Designing a minibinder against a Chitinophaga lipid-binding putative hydrolase

A phenylalanine on one strand of the target, a lipid-binding putative hydrolase from Chitinophaga, offered an aromatic face to the fourth helix of a 65-residue binder. All structures and outcomes described here were computed, and none was measured.

Target sequence: MITIMHKRYLTGILMAAAFVFSFSSCKKELPVVGNTAVVKMAGTWWVTMSLNGAPQLAGKHAKINTFNATADDGKELWIQDTGDLGFGFQSKANVNLADLTFTATNAKDVNSAATVTITAGKVFTGQGKSKGGHVTDSIYMELQISSNPGNKYVVSGILRTKFDEDDY

Starting binder: QSLKEIIKELIKKYPNDPKKLAQEVRKVGGEEEVIKVLREIEKEYKDDKLDLNIAQAVMYIVEQQ

The predicted pose of the binder on its target:
């Protein structure tokens, strides 16, 4: 009686071990996270814009993107407004990775004859708080577009999280 | 037809749609492989619009899991 029960338990343990090995062999290949030089400054950002302290766009949040230039040399970053800020600019900025700052001086817009000037651009790691209360990064910049001469916009906000409750 | 030639044709097909470009290149190769080829193609051309399109496509590939 005891000997028969012992053999049944050993057989069950062996089959369970084989099952675990089968699951381990079926792992998905994880996506390669692009290990770009500017990864700490890249993403989609929820920002607001003001002019001389006055909210623009009725205070609505806009999405902007920052991402690595294809050369991946740690010296350049794409800054992109696809239309939410109202400009539609796409321009390269100069990066300082030591302090996570970025600047542009009359940088060409890919989409127009306009130029983009960015001063005081900075990413603040872990200093943002999402709509739903998650810790995230924050961004700040001062933006001038040659098509709107004399206007210096403050653009600031937080790095978009993966959580749906955090989207505006 | 090499993977690089396939991806060059996809770039020509979607010159202003980096999200669609990202989706289509992932159908023809693994993530690491297509990102490497996209960067090689950009190095051959010194064009800001191409750089923008490829760089943003790479961003979409990396962010999609």
């Amino acid at each position: 009686m005891i000997t028969i029960m012992h053999k049944r338990y050993l057989t069950g343990i062996l089959m369970a071990a084989a099952f675990v090995f089968s699951f381990s062999s079926c792992k998905k290949e994880l996506p390669v996270v692009g290990n770009t030089a500017v990864v700490k400054m890249a993403g989609t950002w929820w920002v607001t814009m003001s002019l001389n302290g006055a909210p623009q766009l009725a205070g609505k949040h806009a999405k902007i993107n920052t991402f690595n230039a294809t050369a991946d040399d740690g010296k350049e970053l794409w800054i992109q407004d696809t239309g939410d800020l109202g400009f539609g600019f796409q321009s390269k900025a100069n990066v300082n990775l030591a302090d996570l700052t970025f600047t542009a001086t009359n940088a060409k817009d890919v989409n127009s004859a306009a130029t983009v000037t960015i001063t005081a651009g900075k990413v603040f790691t872990g200093q943002g708080k999402s709509k739903g209360g998650h810790v995230t990064d924050s961004i700040y910049m001062e933006l001038q577009i040659s098509s709107n001469p004399g206007n210096k916009y403050v653009v600031s906000g937080i790095l978009r999280t993966k959580f749906d409750e955090d989207d505006y | 037809q090499s993977l690089k030639e396939i991806i060059k044709e996809l770039i020509k097909k979607y010159p202003n749609d980096p999200k669609k470009l990202a989706q289509e290149v992932r159908k023809v190769g693994g993530e690491e492989e297509v990102i490497k080829v996209l960067r090689e193609i950009e190095k051959e051309y010194k064009d800001d619009k191409l750089d923008l399109n490829i760089a943003q496509a790479v961003m979409y590939i990396v962010e999609q899991q």

In the starting model, binder Leu52, Ala55, Gln56 and Met59 gathered around that residue, target Phe67. Binder Asp48 and Asp51 formed salt bridges with target Lys92, while the third helix rested against target Thr70. Each mutant was made from the running best, initially this design, and compared with it.

1. Binder Gln56, which lay against target Phe67 and hydrogen-bonded to Gln80, was changed to Arg. Predicted binding was about the same, and the replacement was not kept. Arg56 still touched Phe67 but lost the hydrogen bond. The binder shifted and its Arg39 bonded to the backbone of target Thr70, perhaps compensating.

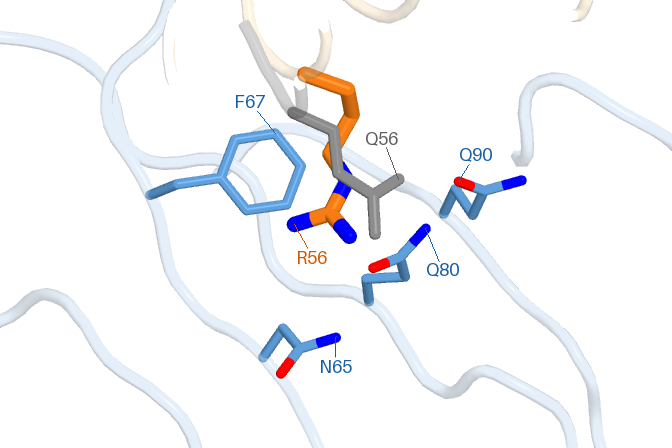
Gln56 to Arg near target Phe67 and Gln80, with the old side chain gray, the new one orange and target residues blue. These views use one predicted model apiece and draw its polar contacts as dashes; only those that persist from model to model count as bonds in the text.

2. Gln65 to Arg altered the binder's last residue, which grazed target Pro31. The mutant scored level with the running best and was set aside. Arg65 only brushed target Lys162, suggesting that this end contributed little.

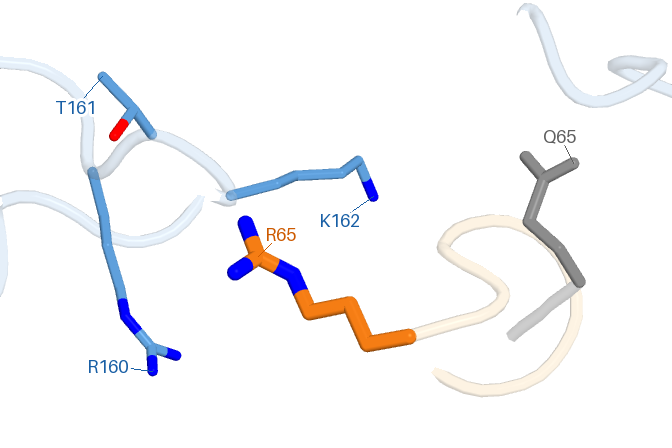
Gln65 to Arg near target Thr161 and Lys162, with the old binder overlaid on the new pose.

3. Binder Ile54, on the fourth helix and in faint contact with target Thr70, became Asn. Predicted binding was weaker, and the binder had no reliable placement. So small a contact hardly explained this; the hydrophobic side chain may have supported the binder's own fold.

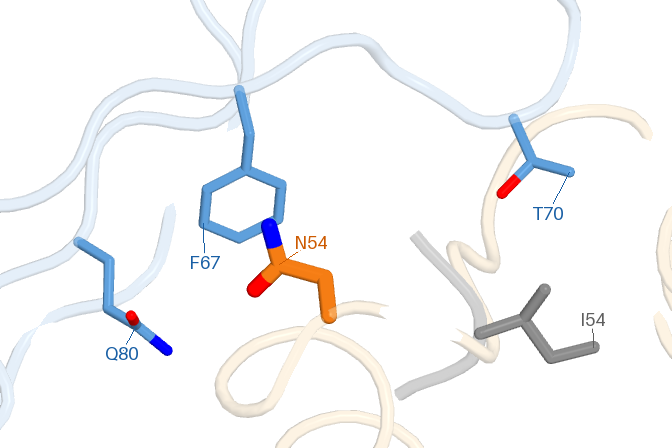
Ile54 to Asn, overlaid on the earlier pose near target Phe67 and Thr70.

4. Ala55 to Trp and Gln56 to Asn changed two binder residues lying on target Phe67, the second also bonded to Gln80. The pair scored below the running best and gave no dependable complex. The large indole may have crowded the interface, or the shorter amide may have fallen short of its partner.

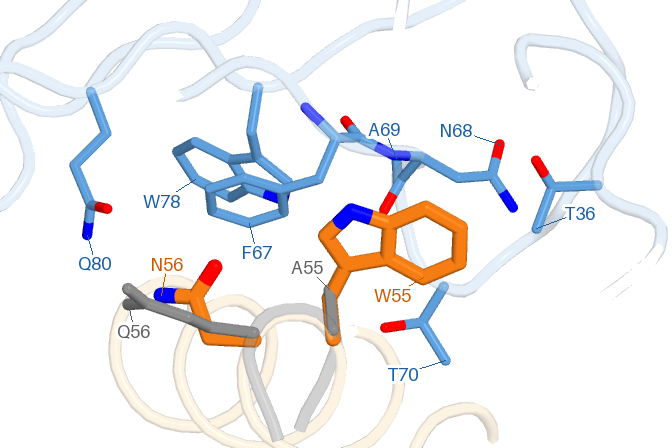
Ala55 to Trp and Gln56 to Asn, overlaid on the earlier pose near target Phe67, Trp78 and Gln80.

5. Ala55 to Phe was combined with Val62 to Leu, at binder positions touching target Phe67 and Gly34, respectively. Weaker binding was predicted, with the docking left uncertain. Both replacements added bulk, and either could have held the helix away from the target.

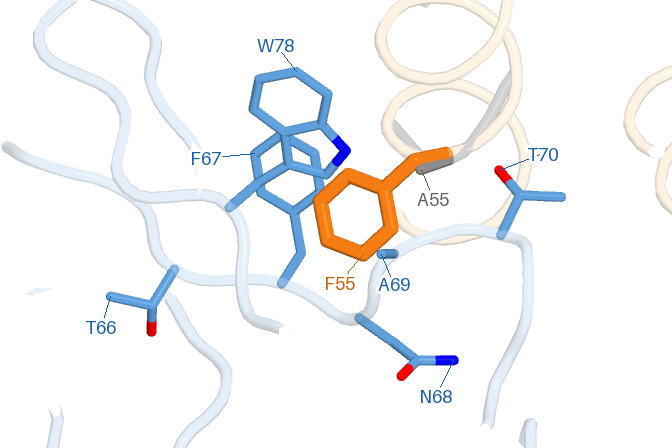
Ala55 to Phe, overlaid on the earlier pose near target Phe67 and Asn68.

6. Binder Leu52, nestled among target Phe67, Trp78, Gln90 and Val110, became Gln, while Ala55, also on Phe67, became Asn. This mutant scored below the running best and found no convincing position. Two polar amides probably suited the largely hydrophobic patch poorly, although their effects could not be separated.

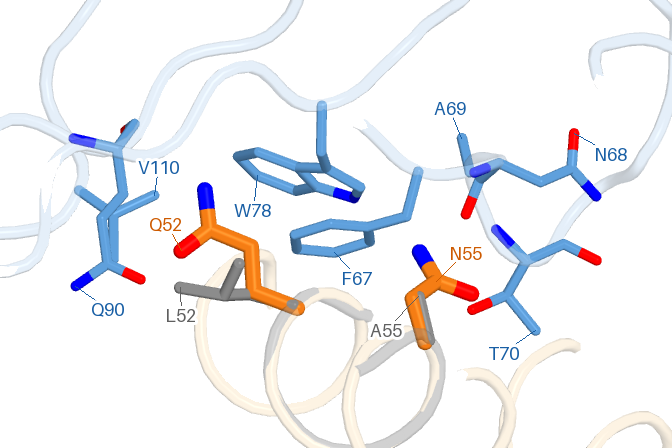
Leu52 to Gln and Ala55 to Asn, overlaid on the earlier pose near target Phe67, Trp78 and Val110.

7. Arg39 to Met replaced a binder residue resting on target Thr70, and Gln65 to Arg again changed the end near target Pro31. Predicted binding was essentially unchanged, so neither was retained. Met39 merely skimmed target Asn68 and Thr70, whereas Arg65 hydrogen-bonded to the backbone of target Val39 and Ala42. Binder Glu42 gained a bond to Thr70 and Asp51 lost one, so gains and losses may have cancelled.

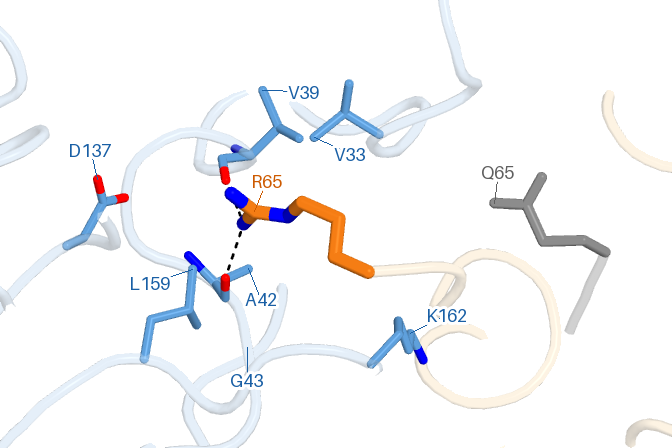
Gln65 to Arg near target Val39 and Ala42, with the old binder overlaid on the new pose.

8. Binder Glu31, a third-helix residue lightly touching target Pro31 and Val33, was replaced by Pro. Predicted binding weakened, and no trustworthy pose emerged. Proline lacks a backbone amide hydrogen and restricts the chain, so it may have disturbed the helix.

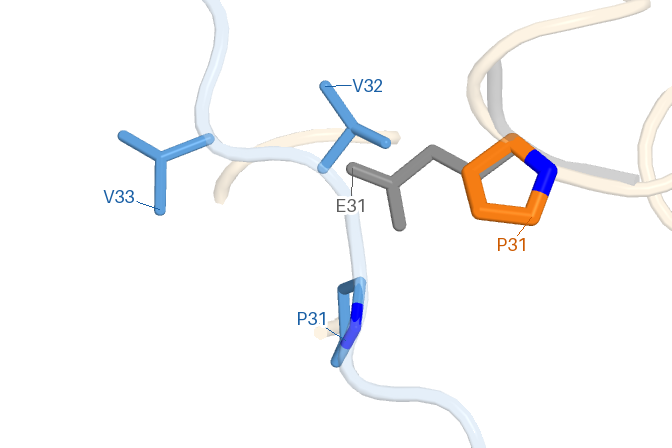
Glu31 to Pro, overlaid on the earlier pose near target Pro31, Val32 and Val33.

9. Asp48 to Trp and Ala55 to Pro replaced a binder salt-bridge partner of target Lys92 and a contact with Phe67. The result scored below the running best, with its position unresolved. Trp could not supply the negative charge, and a proline within the helix was another plausible cause.

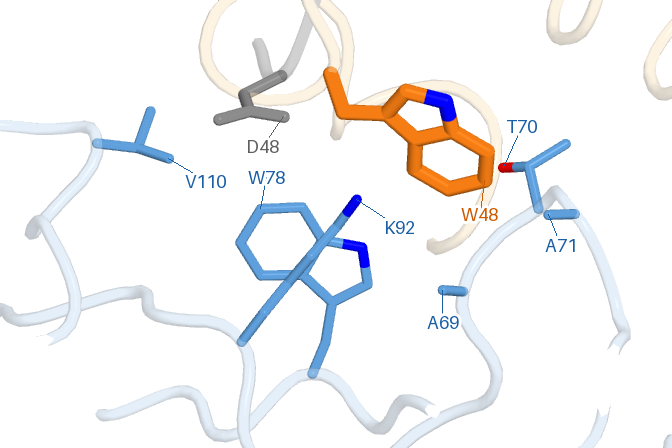
Asp48 to Trp, overlaid on the earlier pose near target Trp78 and Lys92.

10. Asp48 to Trp, at the binder position paired with target Lys92, was next joined by Ala55 to Met beside Phe67. Predicted binding was again weaker and the placement doubtful. Methionine favors helices, so proline was not needed for such a loss; the shared Trp48 or bulk at position 55 could have been responsible.

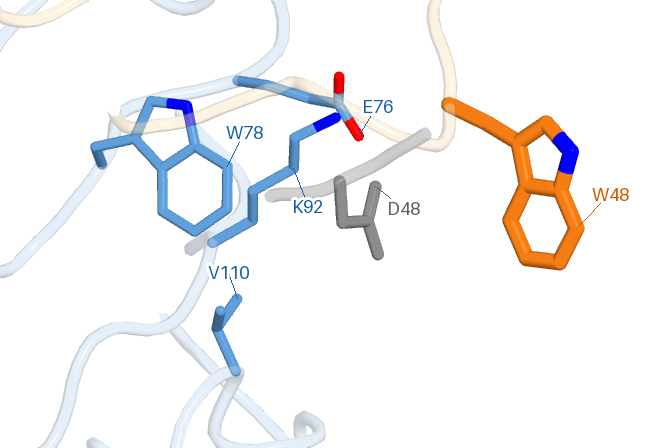
Asp48 to Trp, overlaid on the earlier pose near target Glu76, Trp78 and Lys92.

11. Ala55 to Gly and Met59 to Gln changed two binder residues that packed against target Phe67. Predicted binding was far stronger, and this mutant became the running best. The Gly55 backbone hydrogen-bonded to target Asn68, while Gln59 stayed on Phe67. Binder Arg39 gained a bond to Asn68 and contact with Asp72, and Glu42 bonded to Thr70. Removing the methyl group may have let the helix settle closer, though neither replacement was tested alone. The gain came despite losing binder Asp48's salt bridge, a backbone bond from Asp51 to Thr70, and Leu52's contact with Val110.

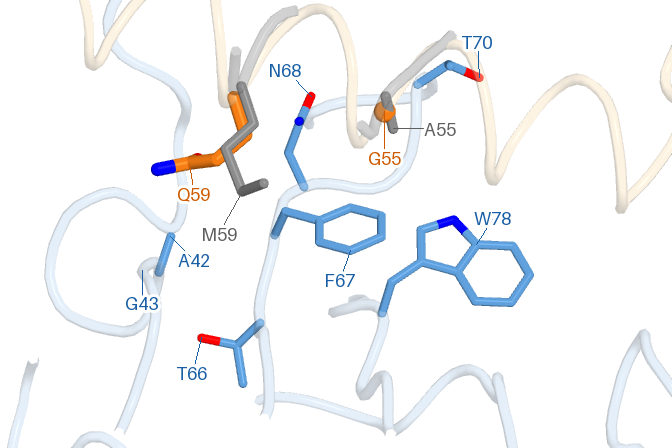
Ala55 to Gly and Met59 to Gln near target Phe67, Asn68 and Thr70.

12. Binder Gln56, still on target Phe67 and bonded to Gln80, was shortened to Asn. The mutant scored far below the running best. Asn56 touched Phe67 but made no bond to Gln80, and the binder moved, losing the hydrogen bonds from Arg39 to Asn68 and from Glu42 to Thr70. Since Arg56 had earlier given up the Gln80 bond without penalty, side-chain length may have mattered as well.

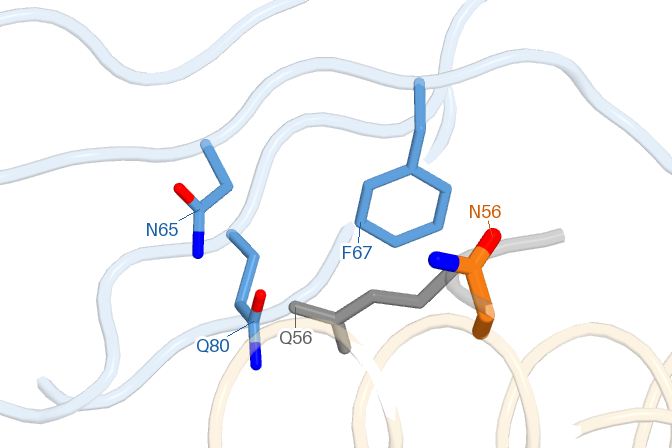
Gln56 to Asn near target Asn65, Phe67 and Gln80.

13. Glu31 to Met changed a binder residue that now just reached target Val33 and Gly34. Stronger binding was predicted, and the replacement joined the running best. Met31 packed against Gly34, probably because a flexible, nonpolar side chain could lie along this loop more readily than a carboxylate, which prefers water.

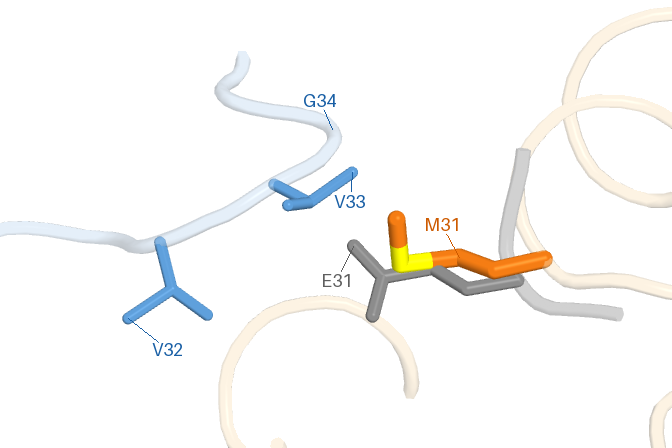
Glu31 to Met near target Val32, Val33 and Gly34.

14. Binder Met31, on target Gly34, became Lys, and Gly55, bonded through its backbone to target Asn68, became Ile. Predicted binding was much weaker, with no credible docked arrangement. A branched side chain may have blocked the close approach at position 55, although the charge at position 31 could also have contributed.

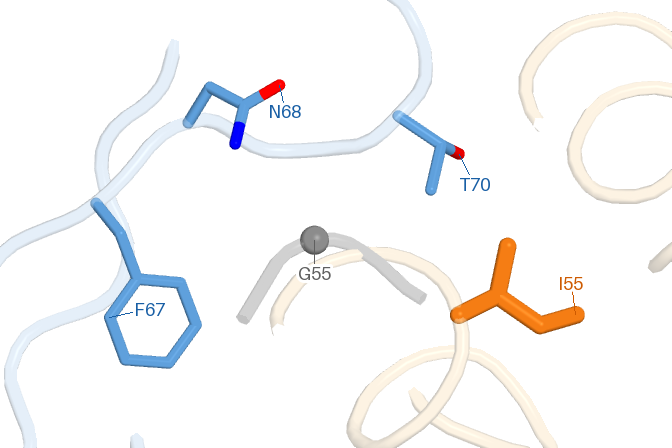
Gly55 to Ile, overlaid on the earlier pose near target Phe67 and Asn68.

15. Val58 to Tyr enlarged a fourth-helix binder residue that lightly touched target Thr36 and Asn68. This scored far below the running best. Tyr58 made no consistent target contact, and both binder Arg39 and Gly55 lost their bonds to Asn68, although Asp48 regained its salt bridge. The ring apparently could not be accommodated without disturbing the neighboring contacts.

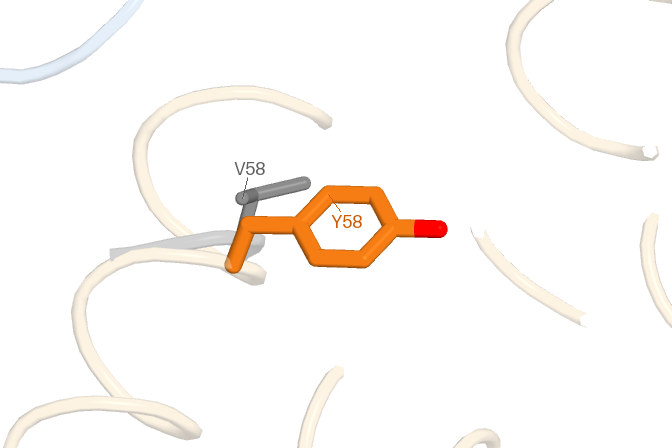
Val58 to Tyr, with the old binder overlaid on the new pose and no target residue near enough to draw.

16. Met31 to Gln and Gln59 to Ala altered the binder's contacts with target Gly34 and Phe67, respectively. The pair gave weaker predicted binding. Gln31 had no lasting partner, and Ala59 only grazed Phe67 and Asn68. The binder shifted, and Arg39 and Glu42 lost their hydrogen bonds, possibly because one or both packing contacts had held it in register.

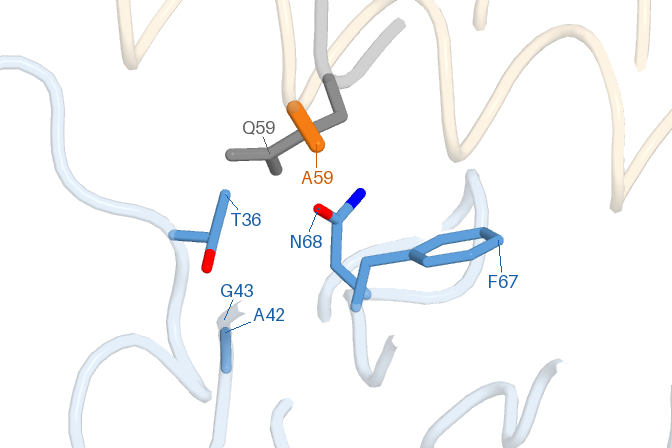
Gln59 to Ala near target Phe67 and Asn68.

17. Binder Leu52, against target Phe67, Trp78 and Gln90, became Phe, while Val58, at the edge of Thr36 and Asn68, became Ile. The mutant scored below the running best. Phe52 additionally reached Gln80, Ile58 only brushed Thr36, and Asp48 recovered its salt bridge, but both hydrogen bonds to Asn68 disappeared. Extra bulk at either position may have pushed the binder away from that loop.

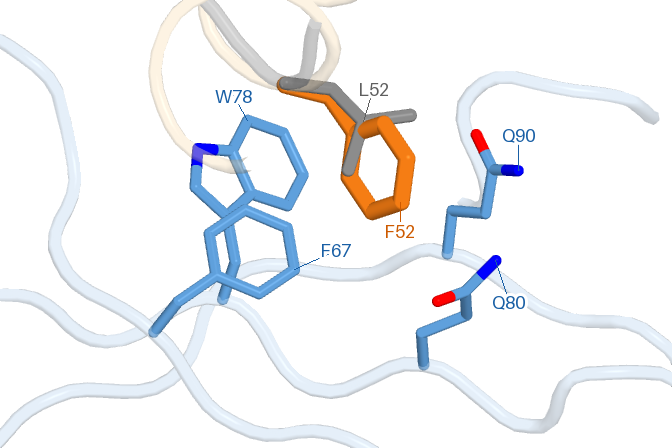
Leu52 to Phe near target Phe67, Trp78, Gln80 and Gln90.

The best design overall was mutant 13, carrying Glu31 to Met, Ala55 to Gly and Met59 to Gln. Its predicted binding was far stronger than that of the starting binder, and its interface was modelled with confidence.

Final binder: QSLKEIIKELIKKYPNDPKKLAQEVRKVGGMEEVIKVLREIEKEYKDDKLDLNIGQAVQYIVEQQ

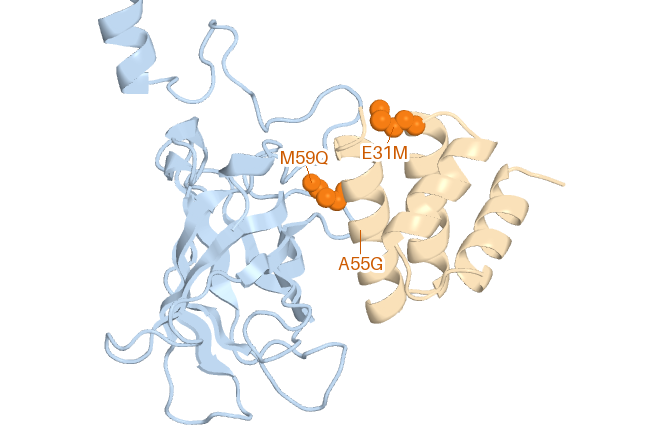
The final complex, with the target pale blue, the binder pale orange and the side chains that differ from the start as orange spheres.

Against this target, the predictions favored a helix fitted closely to Phe67 and the following loop. On the binder, that meant a medium-sized hydrophobic Leu52 against target Phe67 and Trp78, side chains as long as glutamine at positions 56 and 59, and Gly55, whose backbone could bond to target Asn68. Polar anchors surrounded these: binder Arg39 engaged target Asn68 and Asp72, Glu42 bonded to Thr70, and Asp51 held Thr70, Trp78 and Lys92. Nonpolar Met31 suited the target loop at Gly34, and Ile54 and the compact Val58 were best left in place.

The predictions disfavored Pro31, Asn54, Asn56 and Tyr58 in the binder, and every mutant with a residue larger than alanine at position 55, though each of those carried a second replacement. Preserving the hydrogen bonds to target Asn68 appeared to matter more than recovering the salt bridge from binder Asp48.